# Shaping a minibinder against a STAS/SEC14 domain

The target was a STAS/SEC14 domain-containing protein from Bacillaceae.

Target sequence: MFEVKVLDVSKKIMYIKWSGMVEPEEVREATNRITELLKGFPSSGFDVLVEMVDVTVMKQDTREELVKHQEWLKEAGMKRAAVVVEGAVAKMQLKRTAKQSNHSEEYHFNSYDEAFHFLKDEAKVHI

Starting binder: VSRRRTRAERAAIRRAIDPDLRRMNIEDLVDFLLEDAEDFDGDDLENAILIASQLLKFGRRGIVRLTPRNRADAQRLLRYFRRRYPPWYARAAQ

Backbone model:
Amino acid sequence: MFEVKVLDVSKKIMYIKWSGMVEPEEVREATNRITELLKGFPSSGFDVLVEMVDVTVMKQDTREELVKHQEWLKEAGMKRAAVVVEGAVAKMQLKRTAKQSNHSEEYHFNSYDEAFHFLKDEAKVHI
Amino acid sequence: VSRRRTRAERAAIRRAIDPDLRRMNIEDLVDFLLEDAEDFDGDDLENAILIASQLLKFGRRGIVRLTPRNRADAQRLLRYFRRRYPPWYARAAQ
């Protein structure tokens, strides 16, 4: 399952939540929803806060769609991804997806508040 | 990119792996490791080793249920990954 929204218009923060089993079609739909939301933004350049909640091991076709999703986000102007994620397997899947999409500005956090403060405080390094 | 991990760091990673092994679909986890086996490097290769090792340990202890196929695949993955380890890590991690 997924949720997509604008988290903060003035700071240009998009929000994505992945939960449970994620199907390839859901990744494509999430991309389409972000595309529509970005039409309301007058400029390029945005950050993304991502939450991973009880996400299962993703199947290969889902991971392939996630790589395309991240490639598209980069082309659309994504700068940083602040990811709220726990668990070694989930982190490992995300790292491989980021590597395959050449996304180097992905930062992992254990809590929403840490991720959100990181995006608000542009100069801070993740601890 | 690959840095020699301490015993404490490896133990912390095992503790992070254990909840995943209790809740995840084991067949899907093994398939993930098999599908990407040739592409793991650095820390990801070490994490893959730790995951496969913990999976087999949990199977022996009855914490998770391994089919004969899941067990055989996990054992094959461990042998494969260990051959790819940097020599310095293999001595320290074993």

All structures and outcomes here were predicted by computer, and none was checked by experiment.

## The binder's second and third helices

Round 1 paired F32E with I51S. The binder's F32, on helix 2, lay against target V57, R63, M92, Q93 and R96, while its I51, on helix 3, met target M92. The variant came out far behind in the prediction and could not be placed reliably. Both swaps removed hydrophobic surface, and burying a carboxylate was probably costly too.

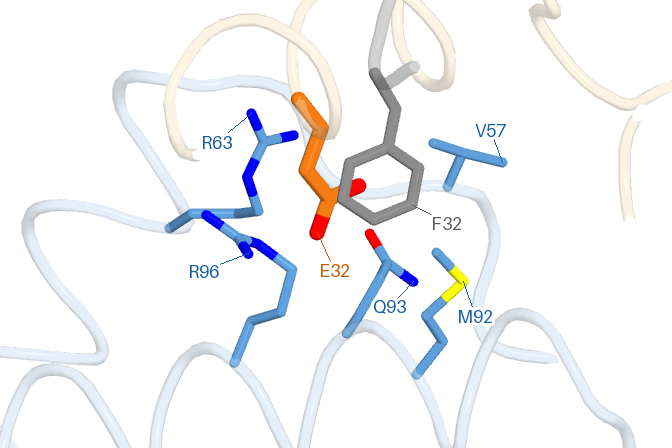
F32E laid onto the earlier pose, with the old side chain gray, the new one orange, and target V57, R63, M92, Q93 and R96 blue. Throughout, dashed lines are the polar contacts of just the one model drawn; the discussion ignores those that don't recur across predictions.

In round 2, A48S altered a helix 3 residue that grazed target M92. The prediction hardly moved, and the starting design remained the incumbent. Serine made the same glancing contact, so its hydroxyl apparently added little.

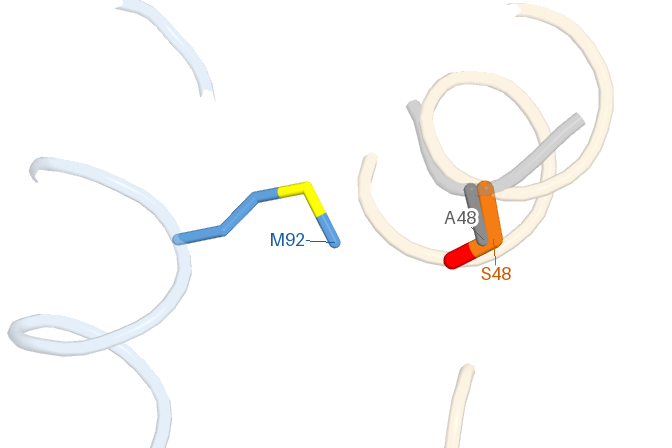
A48S beside target M92.

Round 3 combined F32W, enlarging the ring beside target M92 and R96, with D44W, replacing a helix 3 aspartate that formed a salt bridge with target K95. The result was expected to be a weaker binder. No dependable binding mode emerged, and either the added bulk or the lost charge could have been responsible.

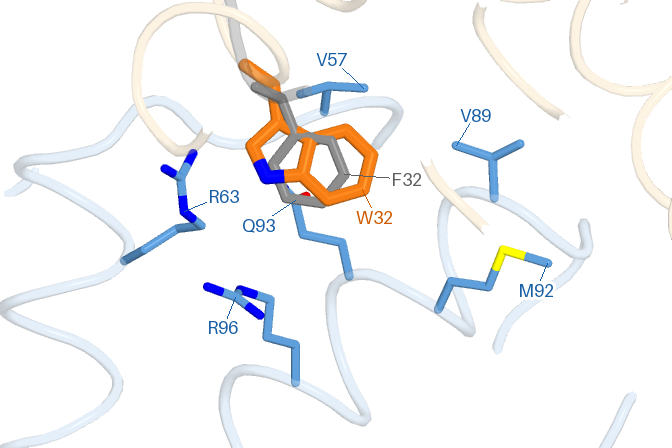
F32W among target V57, R63, V89, M92, Q93 and R96.

Round 4 replaced the same ring through F32L and added R23L, at a helix 1 arginine that skimmed target D54 and V55. This pair fell well behind in the prediction, with its placement uncertain. Leucine kept position 32 hydrophobic, hinting that the flat ring itself mattered, though R23L may have shared the blame.

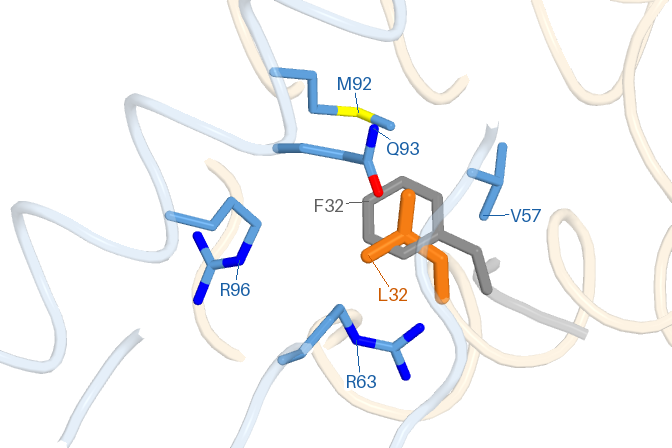
F32L with target V57, R63, M92, Q93 and R96.

F32E returned in round 5 with E35L, which removed a helix 2 glutamate that touched target Q60 and paired with target R63. A much weaker binder was predicted, without a convincing complex. An acid at binder position 32 apparently could not replace both the ring and that salt bridge.

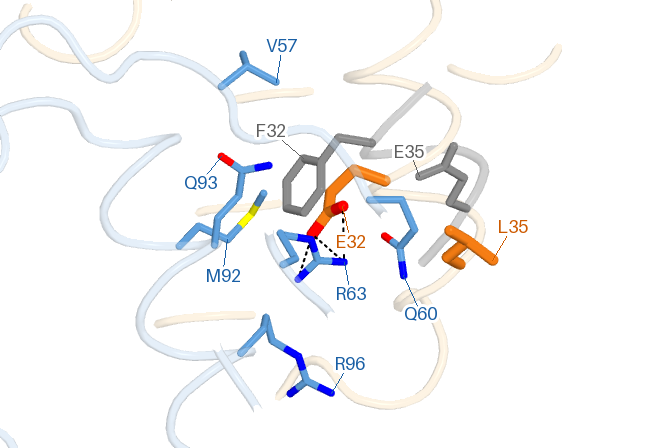
F32E and E35L facing target V57, Q60, R63, M92, Q93 and R96.

## Along the target helix from A88 to K99

Round 6 tried D20I alone. This helix 1 aspartate rested against target G87 and V89 and hydrogen-bonded to the backbone of target A88 and V89. The swap came out behind in the prediction and left the docking unclear. Aspartate suits the exposed amides at the start of a helix, so isoleucine probably removed a cap.

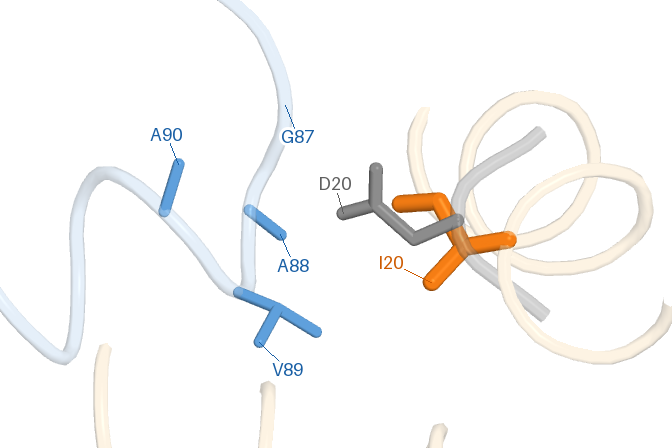
D20I near target G87, A88, V89 and A90.

Round 7, D44E, lengthened the binder acid that paired with target K95. This design was expected to be a much stronger binder and became the incumbent. E44 now lay along target R96 and formed salt bridges with it and target K99. The extra methylene presumably brought better-placed partners within reach.

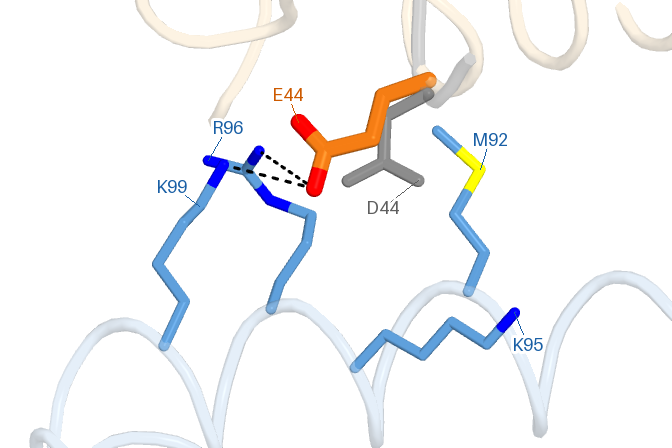
D44E with target M92, K95, R96 and K99.

## Around the target's V57 loop

In round 8, F32I replaced the ring, now touching target R63, V89, M92, Q93 and R96, and E35D shortened the acid beside target Q60 and R63. Predicted binding weakened sharply. I32 reached target V57, R63 and Q93 but missed M92 and R96, D35 lost the salt bridge, and the binder's L29 left target V57. Both new side chains may have been too short.

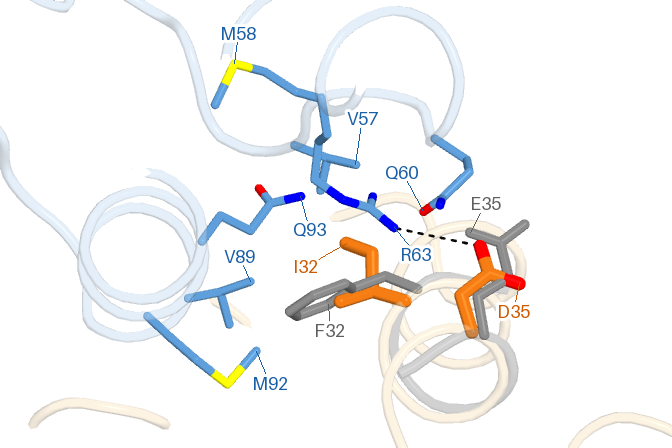
F32I and E35D amid target V57, M58, Q60, R63, V89, M92 and Q93.

Round 9 introduced I17W and L29W. The binder's I17, on helix 1, only brushed target A88, whereas its L29, on helix 2, nestled against target V57 and V89. The variant landed far behind in the prediction, with no trustworthy pose. Crowding by one or both indoles was a plausible cause.

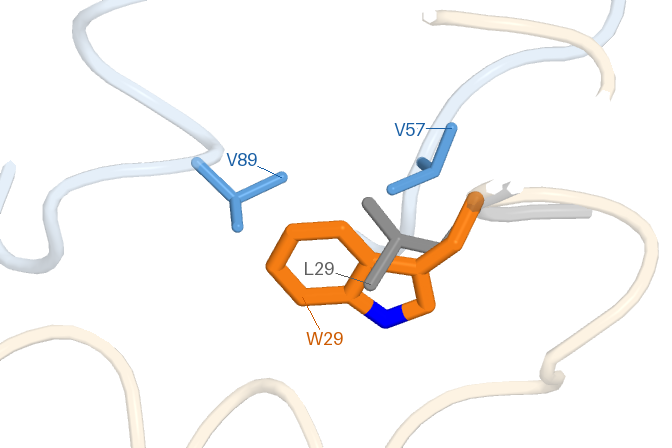
L29W against target V57 and V89.

Round 10 joined D28I on helix 2 to P87A on helix 5. The aspartate touched target V57 and formed a salt bridge with target K59; the proline had no lasting contact. The pair came out ahead in the prediction and was kept. I28 lay against target V57 and K59 and also reached target M21, although the binder's D20 lost its hold on target G87 and V89. Wider hydrophobic coverage may have outweighed the salt bridge, but P87A could also have contributed.

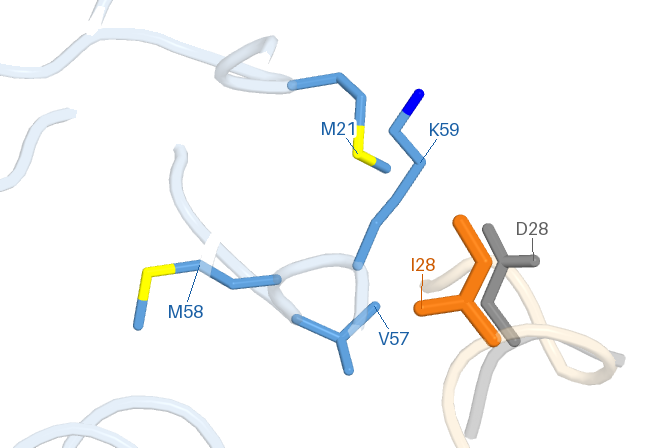
D28I beside target M21, V57, M58 and K59.

## The binder's loops and helix 3

Round 11 made D41E, at a loop residue that brushed target K99, and F81W, at a helix 4 position without steady target contact. The prediction was essentially unchanged, so neither swap was retained. Neither new residue engaged the target consistently, which probably explained the indifference.

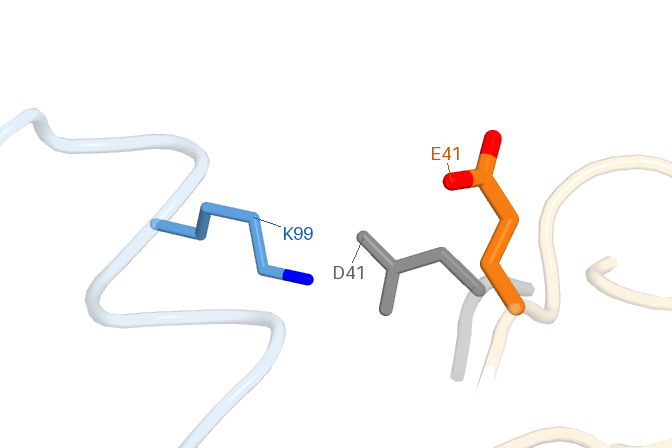
D41E near target K99.

In round 12, N47T changed a helix 3 asparagine resting on target M92, and R91A a helix 5 arginine with no regular target partner. The variant drew level in the prediction, and the incumbent stayed. T47 still met target M92, as the binder's E44 now did, without evident benefit.

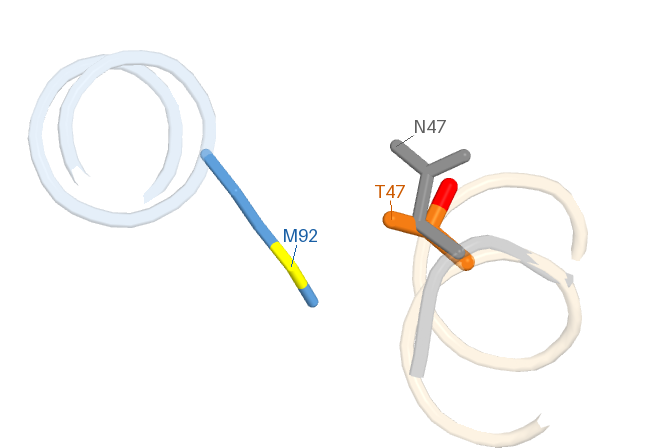
N47T next to target M92.

Round 13 brought M24I, at a loop methionine covering target T56, V57 and V89, and L45A, at a helix 3 leucine lacking steady target contact. Expected to be a stronger binder, this became the incumbent. I24 kept the same partners, while the binder's D20 regained target G87 and V89, backbone hydrogen bond included, and its F32 left V89. The stiffer isoleucine may have settled the loop, or A45 may have acted indirectly.

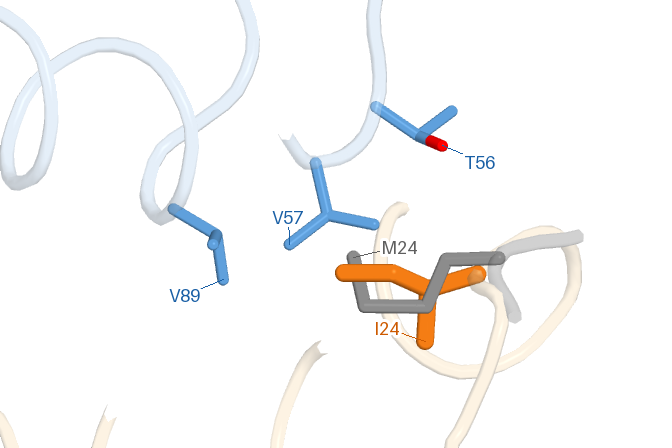
M24I over target T56, V57 and V89.

Round 14 tested N47T alone, again replacing the asparagine on target M92. It came out far behind in the prediction, and no reliable complex was found. The contacts did not explain the contrast with round 12, although the binders also differed at positions 24, 45 and 91.

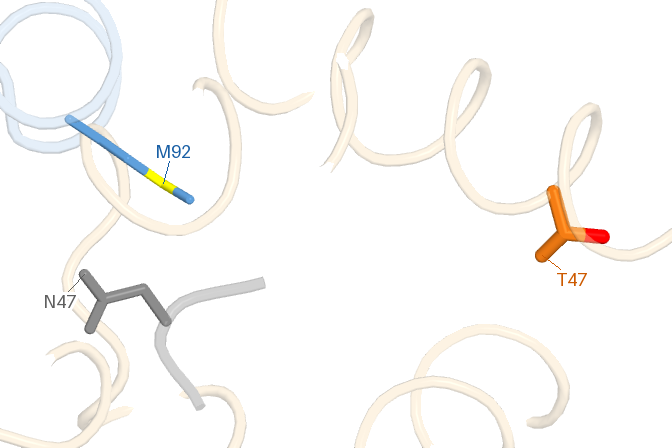
N47T laid onto the earlier design's pose, with target M92.

Round 15 combined E35Q, at the glutamate now hydrogen-bonded to target Q60, with E44D, shortening the acid that bridged to target R96 and K99. The design was expected to be a far weaker binder. Its pose shifted, neither new residue held a steady contact, and the binder's F32 and D36 lost target Q60. This fitted a need for reach at position 44, though the share of E35Q was unknown.

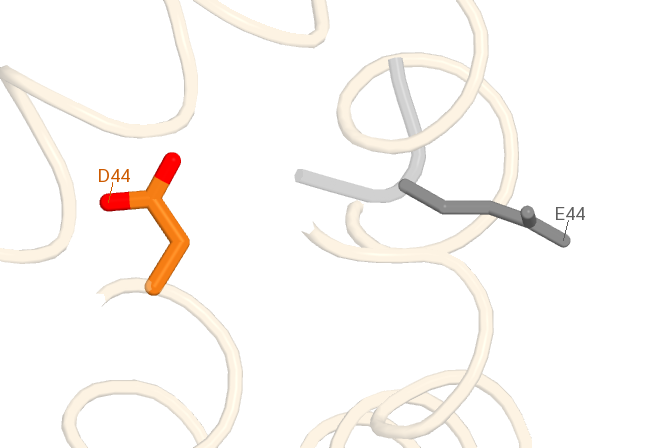
E44D with the old binder laid onto the new pose and no target residue close enough to draw.

In round 16, N47S put a smaller polar residue where asparagine touched target M92. Predicted binding stayed about the same, and the swap was not adopted. Serine preserved the contact, suggesting that the amide was dispensable.

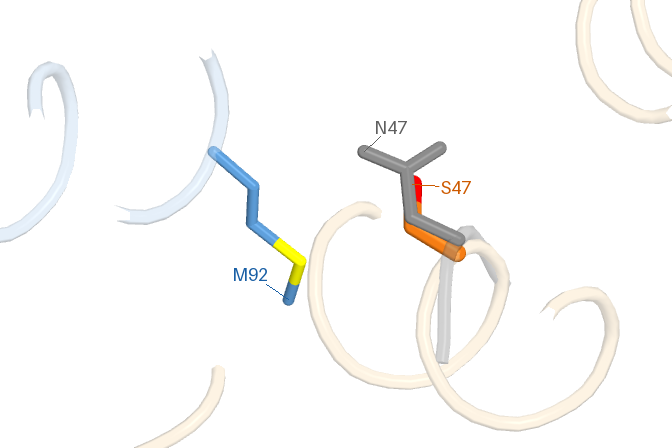
N47S alongside target M92.

## The aromatic contacts on target M92 and R96

Round 17 coupled I17A, at the light contact with target A88, to F40Q, at a loop phenylalanine lying on target M92 and R96. The prediction put it far behind. A17 still brushed its partner, but Q40 only skimmed target R96, and the binder's F32 and D36 slipped off target Q60. New polar contacts from the binder's E35 did not compensate. Losing the ring seemed the likelier cause, though it was not tested alone.

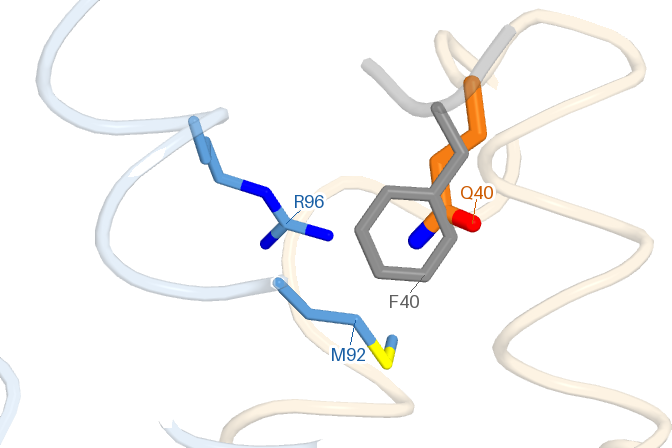
F40Q by target M92 and R96.

Round 18 made F32N and F40T. Both rings touched target M92 and R96, and F32 also met target Q60, R63 and Q93. A much weaker binder was expected. N32 hydrogen-bonded to target Q60, R63, Q93 and the M58 backbone, and T40 to target R96. Such bonds must compete with water, and they probably could not repay the lost aromatic burial.

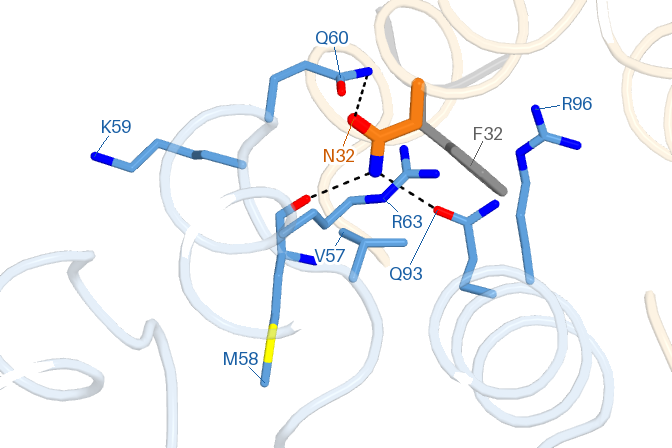
F32N among target V57, M58, K59, Q60, R63, Q93 and R96.

In round 19, D20H replaced the aspartate on the backbone of target A88 and V89, and F32S the ring touching target R63, M92 and their neighbours. The pair trailed the incumbent by a wide margin in the prediction. H20 kept only target G87, S32 hydrogen-bonded to target R63 and Q93, and the binder's F40 came off target M92. Losing the cap, the ring or both could have accounted for this.

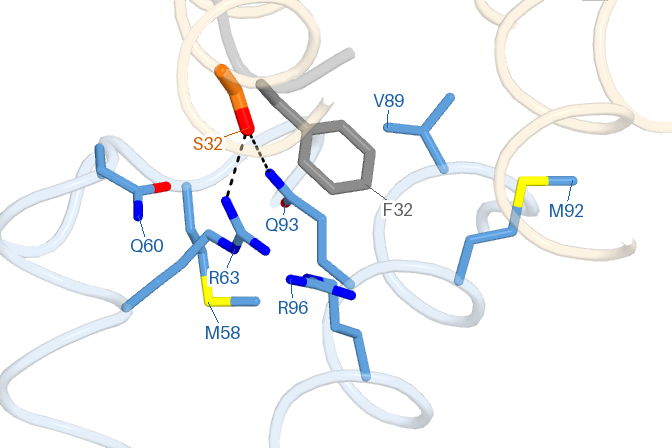
F32S with target M58, Q60, R63, V89, M92, Q93 and R96.

## The interface as a whole

The best design came from round 13, carrying M24I, D28I, D44E, L45A and P87A. It came out far ahead of the start in the prediction, with a confidently modelled interface.

Final binder: VSRRRTRAERAAIRRAIDPDLRRINIEILVDFLLEDAEDFDGDEAENAILIASQLLKFGRRGIVRLTPRNRADAQRLLRYFRRRYPAWYARAAQ

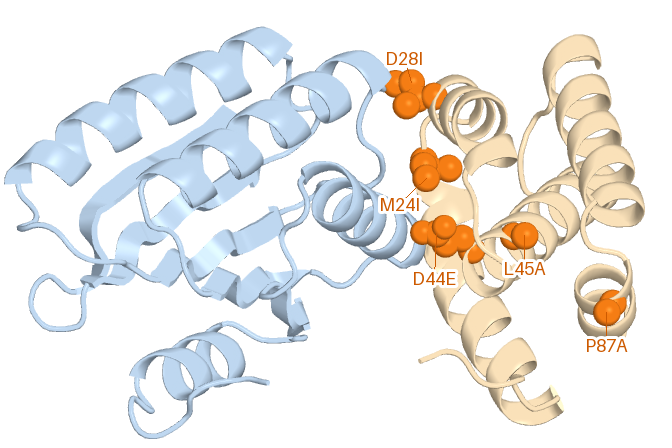
The final complex, with the target pale blue, the binder pale orange and side chains that differ from the start as orange spheres.

The predictions favored phenylalanine at binder positions 32 and 40, against target M92 and R96. They also favored aliphatic residues at binder positions 24, 28 and 29, over the target patch of M21, V57 and V89, although each new isoleucine arrived with a second swap.

Around that core, they favored well-placed acids on the binder: D20 on the backbone of target A88 and V89, E35 beside target Q60, and E44 reaching target R96 and K99, the only gain traced to a single swap. The binder's D36 bridged to target R63 and R96 but was never varied. Serine at binder positions 47 and 48 was tolerated, whereas threonine at 47 depended on context.

The changes to avoid, judging by these predictions and mostly from paired swaps, were replacing either phenylalanine, removing the aspartate cap, shortening the glutamates and crowding the interface with tryptophan.